A binder at this site has to cover greasy side chains that lie among charged ones. On the target, large ribosomal subunit protein bL9 from Chloroflexota, leucine, isoleucine and alanine share a patch of helix and loop with several glutamates, an arginine and a histidine. The problem is to bury the nonpolar surface without stranding the polar groups beside it.

Target sequence: MKVLLLQDVEHLGKAGEIKDVSGGFGRNYLLPKGFAVLATKSQVKQAEERLAAQRRKAEAARKEAEALAARLAELTLTFTVKVGEQDRLYGSVTNADIAAKLHEVAGIEIDRRKIGLEDPIKRTGEYEVPVELMSGVSSTLKVVVVGE

Starting antibody Fv: VH: DVQLQESGPSLVKPSQTLSLTCSVTGDPFKYFARSWIRKFPGNRLEYMGYVRSSKGANYNPSLKSRISITRDTSKNQYYLDLNSVTTEDTATYYCANYNLDYWGQGTLVTVSA VL: DIVLTQSPATLSVTPGNSVSLSCRASQSVSKNIHWYQQKSHESPRLLIKAVKTLDSGIPSRFSGSGSGTDFTLSINSVETEDFGMYFCQQSSSDHSTFGGGTKLEIK

A model of the two together, with the target as the first chain:
Amino acid sequence: MKVLLLQDVEHLGKAGEIKDVSGGFGRNYLLPKGFAVLATKSQVKQAEERLAAQRRKAEAARKEAEALAARLAELTLTFTVKVGEQDRLYGSVTNADIAAKLHEVAGIEIDRRKIGLEDPIKRTGEYEVPVELMSGVSSTLKVVVVGE
Amino acid sequence: DVQLQESGPSLVKPSQTLSLTCSVTGDPFKYFARSWIRKFPGNRLEYMGYVRSSKGANYNPSLKSRISITRDTSKNQYYLDLNSVTTEDTATYYCANYNLDYWGQGTLVTVSA
Amino acid sequence: DIVLTQSPATLSVTPGNSVSLSCRASQSVSKNIHWYQQKSHESPRLLIKAVKTLDSGIPSRFSGSGSGTDFTLSINSVETEDFGMYFCQQSSSDHSTFGGGTKLEIK
Repeated sequence: MKVLLLQDVEHLGKAGEIKDVSGGFGRNYLLPKGFAVLATKSQVKQAEERLAAQRRKAEAARKEAEALAARLAELTLTFTVKVGEQDRLYGSVTNADIAAKLHEVAGIEIDRRKIGLEDPIKRTGEYEVPVELMSGVSSTLKVVVVGE
Repeated sequence: DVQLQESGPSLVKPSQTLSLTCSVTGDPFKYFARSWIRKFPGNRLEYMGYVRSSKGANYNPSLKSRISITRDTSKNQYYLDLNSVTTEDTATYYCANYNLDYWGQGTLVTVSA
Repeated sequence: DIVLTQSPATLSVTPGNSVSLSCRASQSVSKNIHWYQQKSHESPRLLIKAVKTLDSGIPSRFSGSGSGTDFTLSINSVETEDFGMYFCQQSSSDHSTFGGGTKLEIK
């Protein structure tokens, strides 16, 4: 039987969800306790339409993230900095600096927390920095740090 | 691949609000900051401002009291509203990416009684 | 506001000759100068980023130089397709500005 939950039910679902349950569980527990009511065909159809709309939004968001991932893979960000002995920077290049550079050169808006630079860059060189745009969609950003 | 296209009225009366729409295709819309630029008669370009993906905006100080730039990610559109226009606001209006690598075709807006 | 002064306002040239277009900033903009071309009935087109970096697809006869306050766009051996308006733009501050432009026309 299909029921509309009126409140959260542990191990079953949240208030407002439609669930397919055994007739015994529905008739002897959920309905008498007031935890659920029988779902109408209209309520079931409305829930299915809402789920379909959510899937379309998630699919569009994924395609957008994949397009940005492809564009990031074509970029090279160059930092020209002052260096000391043995190619060491006087400062560092952080994930915040990388986010700011993306905005500066390409108008790209990425949260610095999505830039997977575990430690600041403290030496010149070429670096491949992972960027996780969303679950399952990532890119590798080429970062080049050179001395003045 | 990336296309920006301006739309809106070509004629606006003085003291009214000029409202334009930019539609964006071929670009992951929500990840880019977006700009408005205008070109006056006599070929002078003016950077009007930009809007960020988080809906924060930066405006030309000379326009700050009467400009608004907003965006709607669900429609892949962003908007220019310019209040209290005068004949001096007659210009070709362009939408463009923040780094100005892609521009719309431009739309002429005339402000006249 | 950072004022960009472009000179000359108009530059007449015979195709095949080389030219230089000037952009001077009222204060230092470091390397945050960009160059645009606008032909009749077209939108502006990005030519050069950050003083001297050519945008994708821009011919190598275009080049940029300068730093601080004085910047130059050079066109080596001007072609007939190069005639039009040229603008410089600074992005050093949150309020970007453009130069007044240089018209490149056939002599």

Numbering runs sequentially along each chain, and antibody residues are marked VH or VL. All structures and binding effects here were computed with a model, and none were measured.

In the starting complex, CDR-H1 lay along the target helix carrying E64, A65, A67, L68 and R71. It also made backbone hydrogen bonds to G107 and E109 in a target loop. CDR-H2 reached E109, while CDR-H3 met the stretch from H103 to G107. Each round was compared with the baseline, meaning the best design up to that point.

The first round tried VH Y31→L/A33→D, and computed binding went down sharply. VH Y31 had rested against target E64, A65 and L68 while its backbone bonded to E109. VH A33 had a backbone bond to G107 and its methyl against E109. The variant could not be placed reliably, so its contacts were unknown. Losing the ring or putting a carboxylate beside a glutamate could each have been costly, but the pair could not be separated.

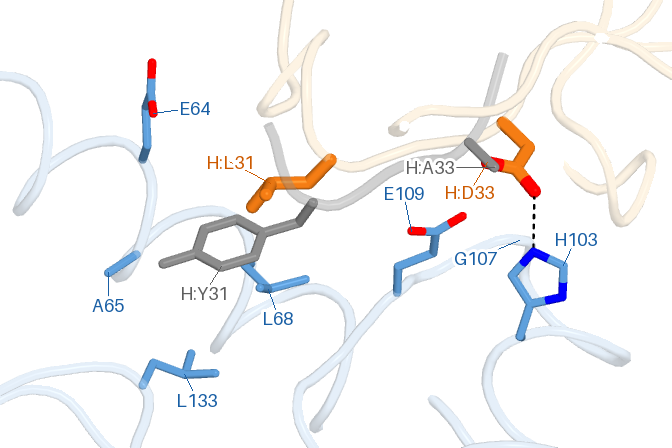
VH Y31→L/A33→D near target E64, L68, G107 and E109, with old side chains in gray, new ones in orange and target residues in blue. Here and below, any dashes link polar atoms that lie close in one sampled model; the description keeps to bonds found in a majority of the models.

Round two, VH R52→Y/Y98→W, was predicted to be very harmful. VH R52 in CDR-H2 had formed a salt bridge with target E109, and VH Y98 in CDR-H3 had lain against H103 and G107. Again no dependable binding mode emerged. Tyrosine cannot supply the arginine's charge, and tryptophan may have been too bulky, though neither change was tested alone.

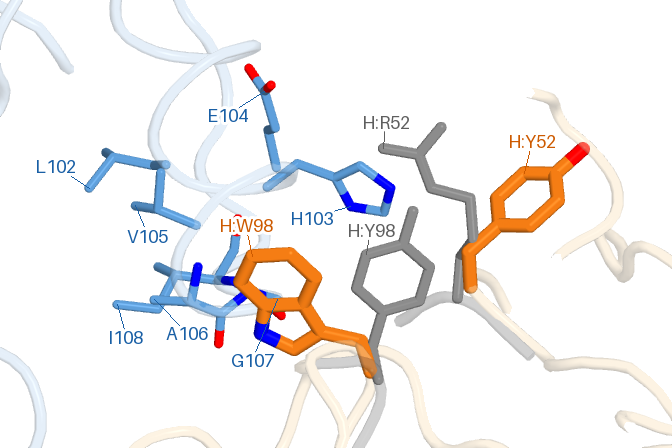
VH R52→Y/Y98→W laid onto the earlier design's pose, with target H103, G107 and their neighbors.

VH Y98→Q came in round three and was computed to be strongly unfavorable. The contacts with target H103 and G107 gave way to an uncertain placement of the whole antibody. Glycine leaves its backbone exposed for a flat ring to lie on, and a flexible amide was probably a poor substitute.

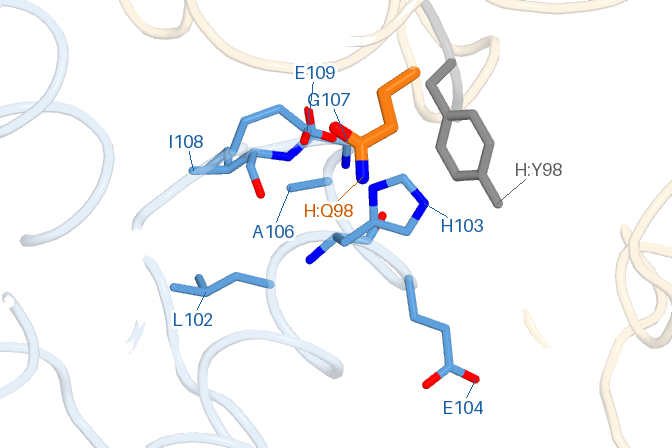
VH Y98→Q laid onto the earlier design's pose, near target H103, E104 and G107.

With VH Y31→R in round four, computed binding fell steeply. Arginine might seem a natural partner for target E64 or E109, but the model found no convincing complex. The tyrosine had also covered A65 and L68, which suggested that a broad ring suited this spot better than a charge.

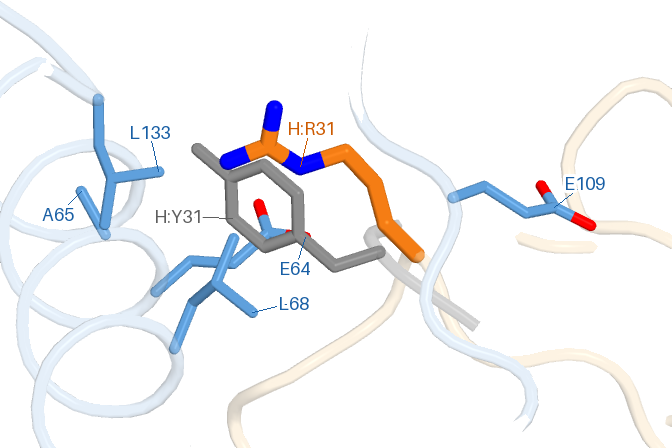
VH Y31→R beside target E64, A65, L68 and E109.

Round five moved to CDR-L1 with VL N32→K, which was predicted to be helpful. The asparagine had only grazed target E104, whereas the lysine lay along it and formed a salt bridge. Either the added reach or the charge could have accounted for the gain. This variant became the baseline.

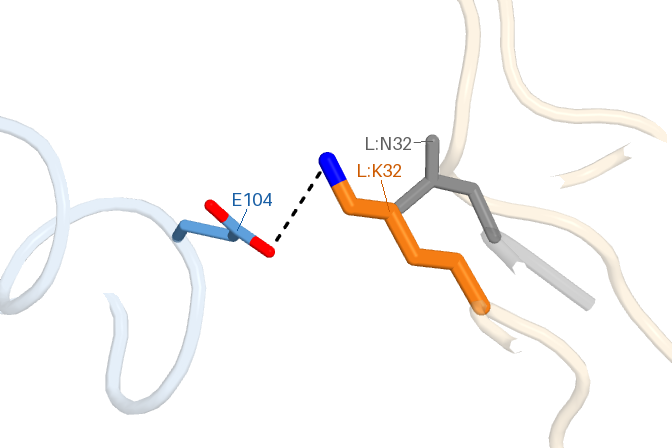
VL N32→K next to target E104.

In round six, VH N99→V together with VL K32→L sent computed binding up again. VH N99 in CDR-H3 had hydrogen bonded to the backbone of target V105 and touched A106, and valine kept only the A106 contact. VL L32 stayed against E104 without the salt bridge.

Those polar interactions were evidently dispensable in this combination, perhaps because they barely repaid the cost of shedding water. Lysine and leucine both offer more hydrocarbon than asparagine, so covering E104 may have mattered more than pairing with its charge. Neither change could be credited alone, and both entered the baseline.

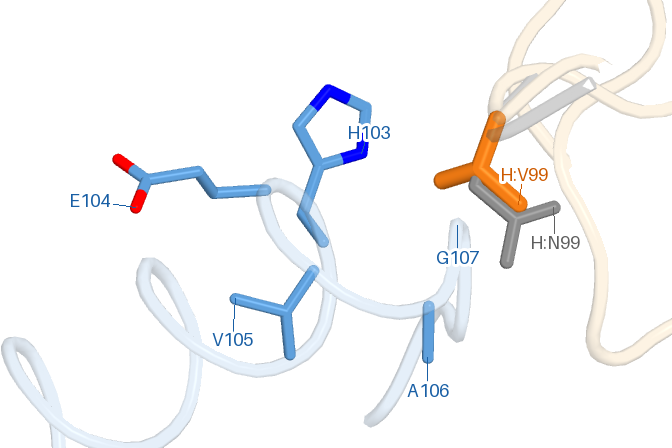
VH N99→V with target V105, A106 and the surrounding residues.

Round seven tested VH A33→I, computed to be highly unfavorable. Isoleucine kept the backbone bond to target G107 and the contact with E109, and it also reached H103. VH S53 traded its packing against E109 for hydrogen bonds, while VH F32 came away from L68. The added contacts did not explain so large a drop. Possibly a bulky hydrocarbon crowded these polar residues and shifted CDR-H1.

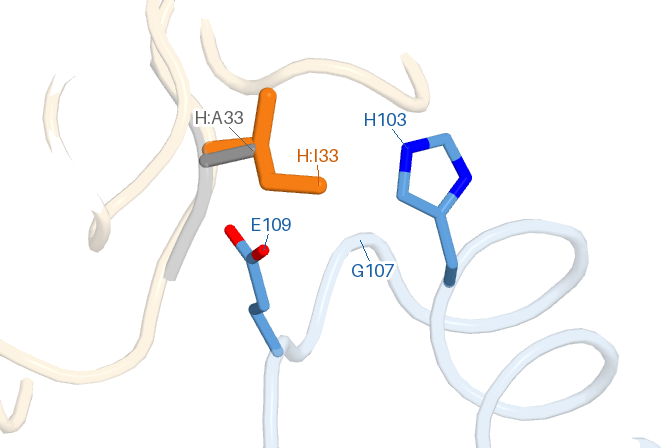
VH A33→I among target H103, G107 and E109.

For round eight, the CDR-H3 pair VH Y98→K/D101→Y was predicted to be harmful. Lysine still lay against target H103 and G107. VH D101, which had a salt bridge to R71 in this baseline, became a tyrosine that only brushed V105.

Elsewhere, VH D27 picked up R71, and VH Y50 and R52 engaged H103, but VH P28 left L68 and VH A33 left E109. The lost ring and the lost acid were both plausible causes, so the baseline stood without a clear culprit.

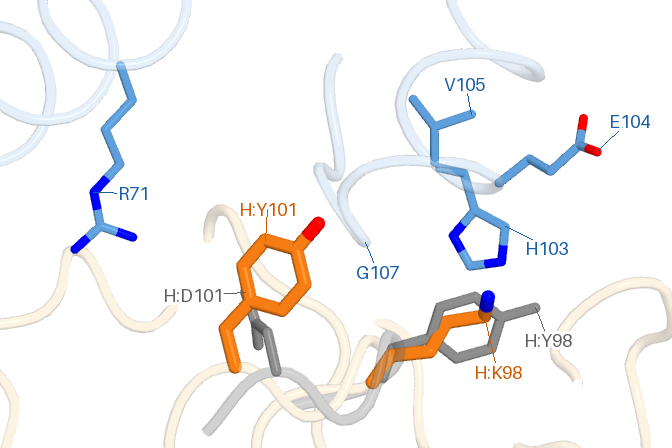
VH Y98→K/D101→Y with target R71, H103, V105 and G107.

Computed binding rose with VH A33→T in round nine. Where alanine had simply touched target E109, threonine hydrogen bonded to both H103 and E109. It kept the backbone bond to G107 and added one to E109. VH S53 exchanged its packing against E109 for a backbone bond, and the bridge from VH D101 to R71 disappeared.

The comparison with isoleucine was instructive, since both side chains branch at the beta carbon. Threonine is smaller and carries a hydroxyl, so the likely advantage was satisfying the polar neighbors without crowding them. VH T33 was carried forward.

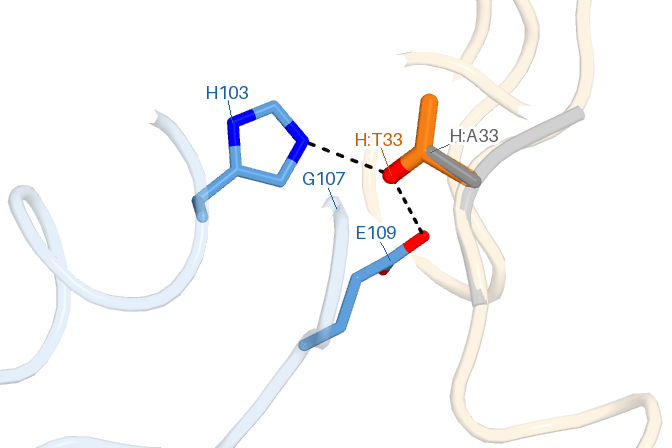
VH A33→T with target H103, G107 and E109.

Round ten combined VH P28→F/S53→T and was computed to be unfavorable. Phenylalanine in CDR-H1 met target E64, A67 and L68, just as proline had. Threonine in CDR-H2 preserved the serine's backbone bond to E109, and VH Y31 gained a contact with I110. Nothing in those contacts accounted for the decline.

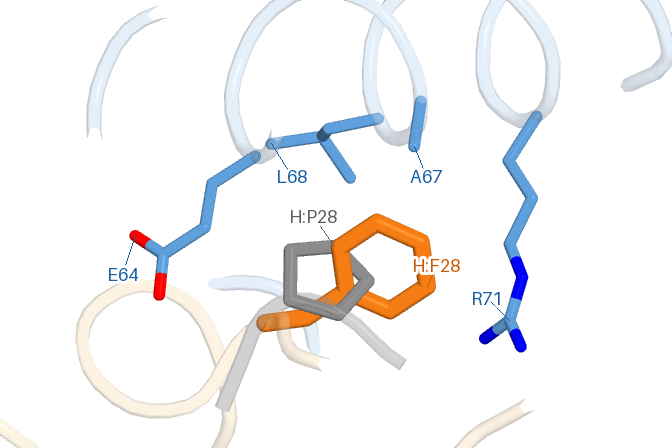
VH P28→F against target E64, A67, L68 and R71.

In round eleven, VH Y98→T drove computed binding far down. The tyrosine had covered target H103 and G107, but threonine made no consistent contact with the target, presumably because it was too short. Every variant that replaced this tyrosine had fared worse. Reach and a flat ring of the right size seemed the best explanation, although the tryptophan and lysine results were clouded by accompanying changes.

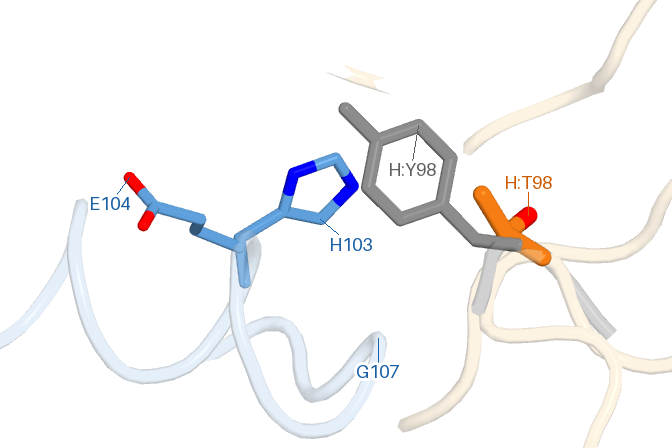
VH Y98→T near target H103, E104 and G107.

Round twelve took VH P28→F by itself, and the change was predicted to be harmful. The ring touched target A67 and L68 but lost E64. VH Y31 reached I110 and VH S54 bonded to E109, while VH F32 lost R71 and VH T33 lost a hydrogen bond to E109. Because the E64 contact had survived in round ten, its loss could not explain both results. More likely, the compact, rigid proline helped CDR-H1 sit properly against the helix.

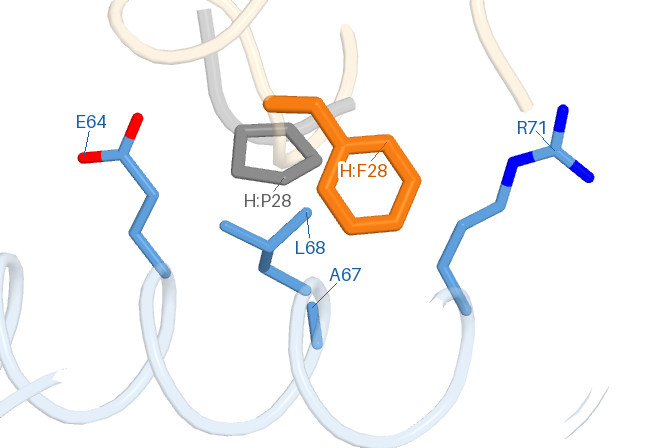
VH P28→F alone, with target E64, A67, L68 and R71.

VH S53→T alone, in round thirteen, was predicted to be harmless, leaving computed binding about level. Both residues bonded to target E109 through the backbone, so an extra methyl had little reason to matter. This pointed to VH P28→F as the liability in round ten. The baseline kept its serine.

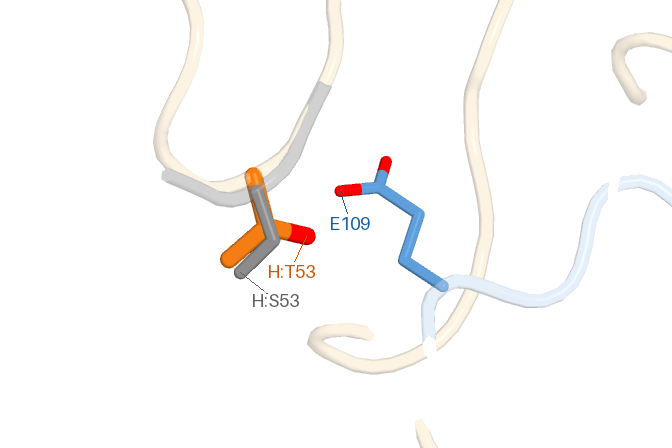
VH S53→T beside target E109.

Round fourteen paired VH F32→Y/S54→V, and computed binding dropped a long way. VH F32 had nestled among target L68, R71 and I108. Tyrosine kept R71 and I108 and added a hydrogen bond to R71, but it lost L68. At VH position 54 in CDR-H2, serine and valine alike only skimmed E109.

VH P28 and Y31 also left L68, while VH F29 moved onto L68 and I108 and VH T33 settled against H103. The new hydroxyl may have pulled CDR-H1 out of position, though the valine could not be ruled out.

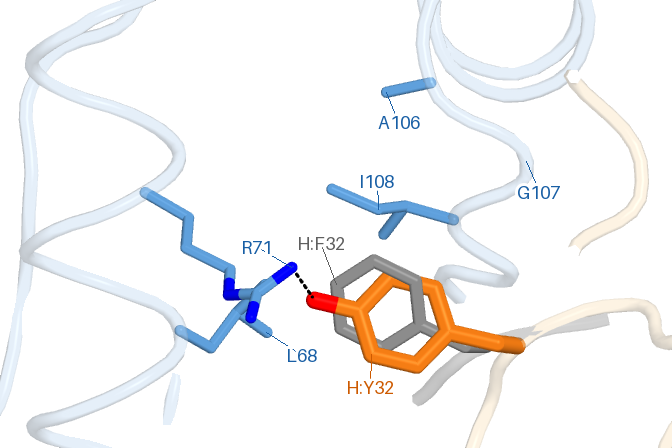
VH F32→Y among target L68, R71 and I108.

The best design overall was the one from round nine, carrying VH A33→T/N99→V and VL N32→L. Its computed binding was far above that of the starting antibody, and its interface was predicted with confidence.

Final design: VH: DVQLQESGPSLVKPSQTLSLTCSVTGDPFKYFTRSWIRKFPGNRLEYMGYVRSSKGANYNPSLKSRISITRDTSKNQYYLDLNSVTTEDTATYYCANYVLDYWGQGTLVTVSA VL: DIVLTQSPATLSVTPGNSVSLSCRASQSVSKLIHWYQQKSHESPRLLIKAVKTLDSGIPSRFSGSGSGTDFTLSINSVETEDFGMYFCQQSSSDHSTFGGGTKLEIK

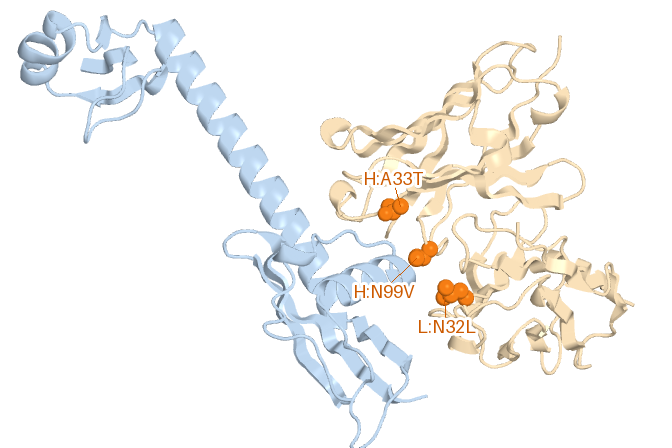
The whole final complex, with the target in pale blue, the antibody in pale orange and the side chains that differ from the start as orange spheres.

For this target, the predictions favored covering L68 and its neighbors with a compact proline at VH 28 and aromatic rings at VH 31 and 32, along with a tyrosine at VH 98 over H103 and G107. They favored a small hydroxyl side chain at VH 33 for H103 and E109, backed by main-chain bonds from VH 31, 33 and 53 to the target loop. Serine or threonine served at VH 53, and VH R52 remained against H103 and E109. Modest aliphatic residues at VH 99 and VL 32, tested as a pair, suited A106 and E104.

The predictions argued against a large ring at VH 28, arginine at VH 31, a bulky hydrocarbon at VH 33 and any of the tested replacements for VH Y98. Aspartate at VH 33 and tyrosine at VH 32 or 52 were suspect too, though seen only in pairs. Despite the site's many charges, the modelled gains appeared to depend more on a close fit and well-placed hydrogen bonds than on salt bridges.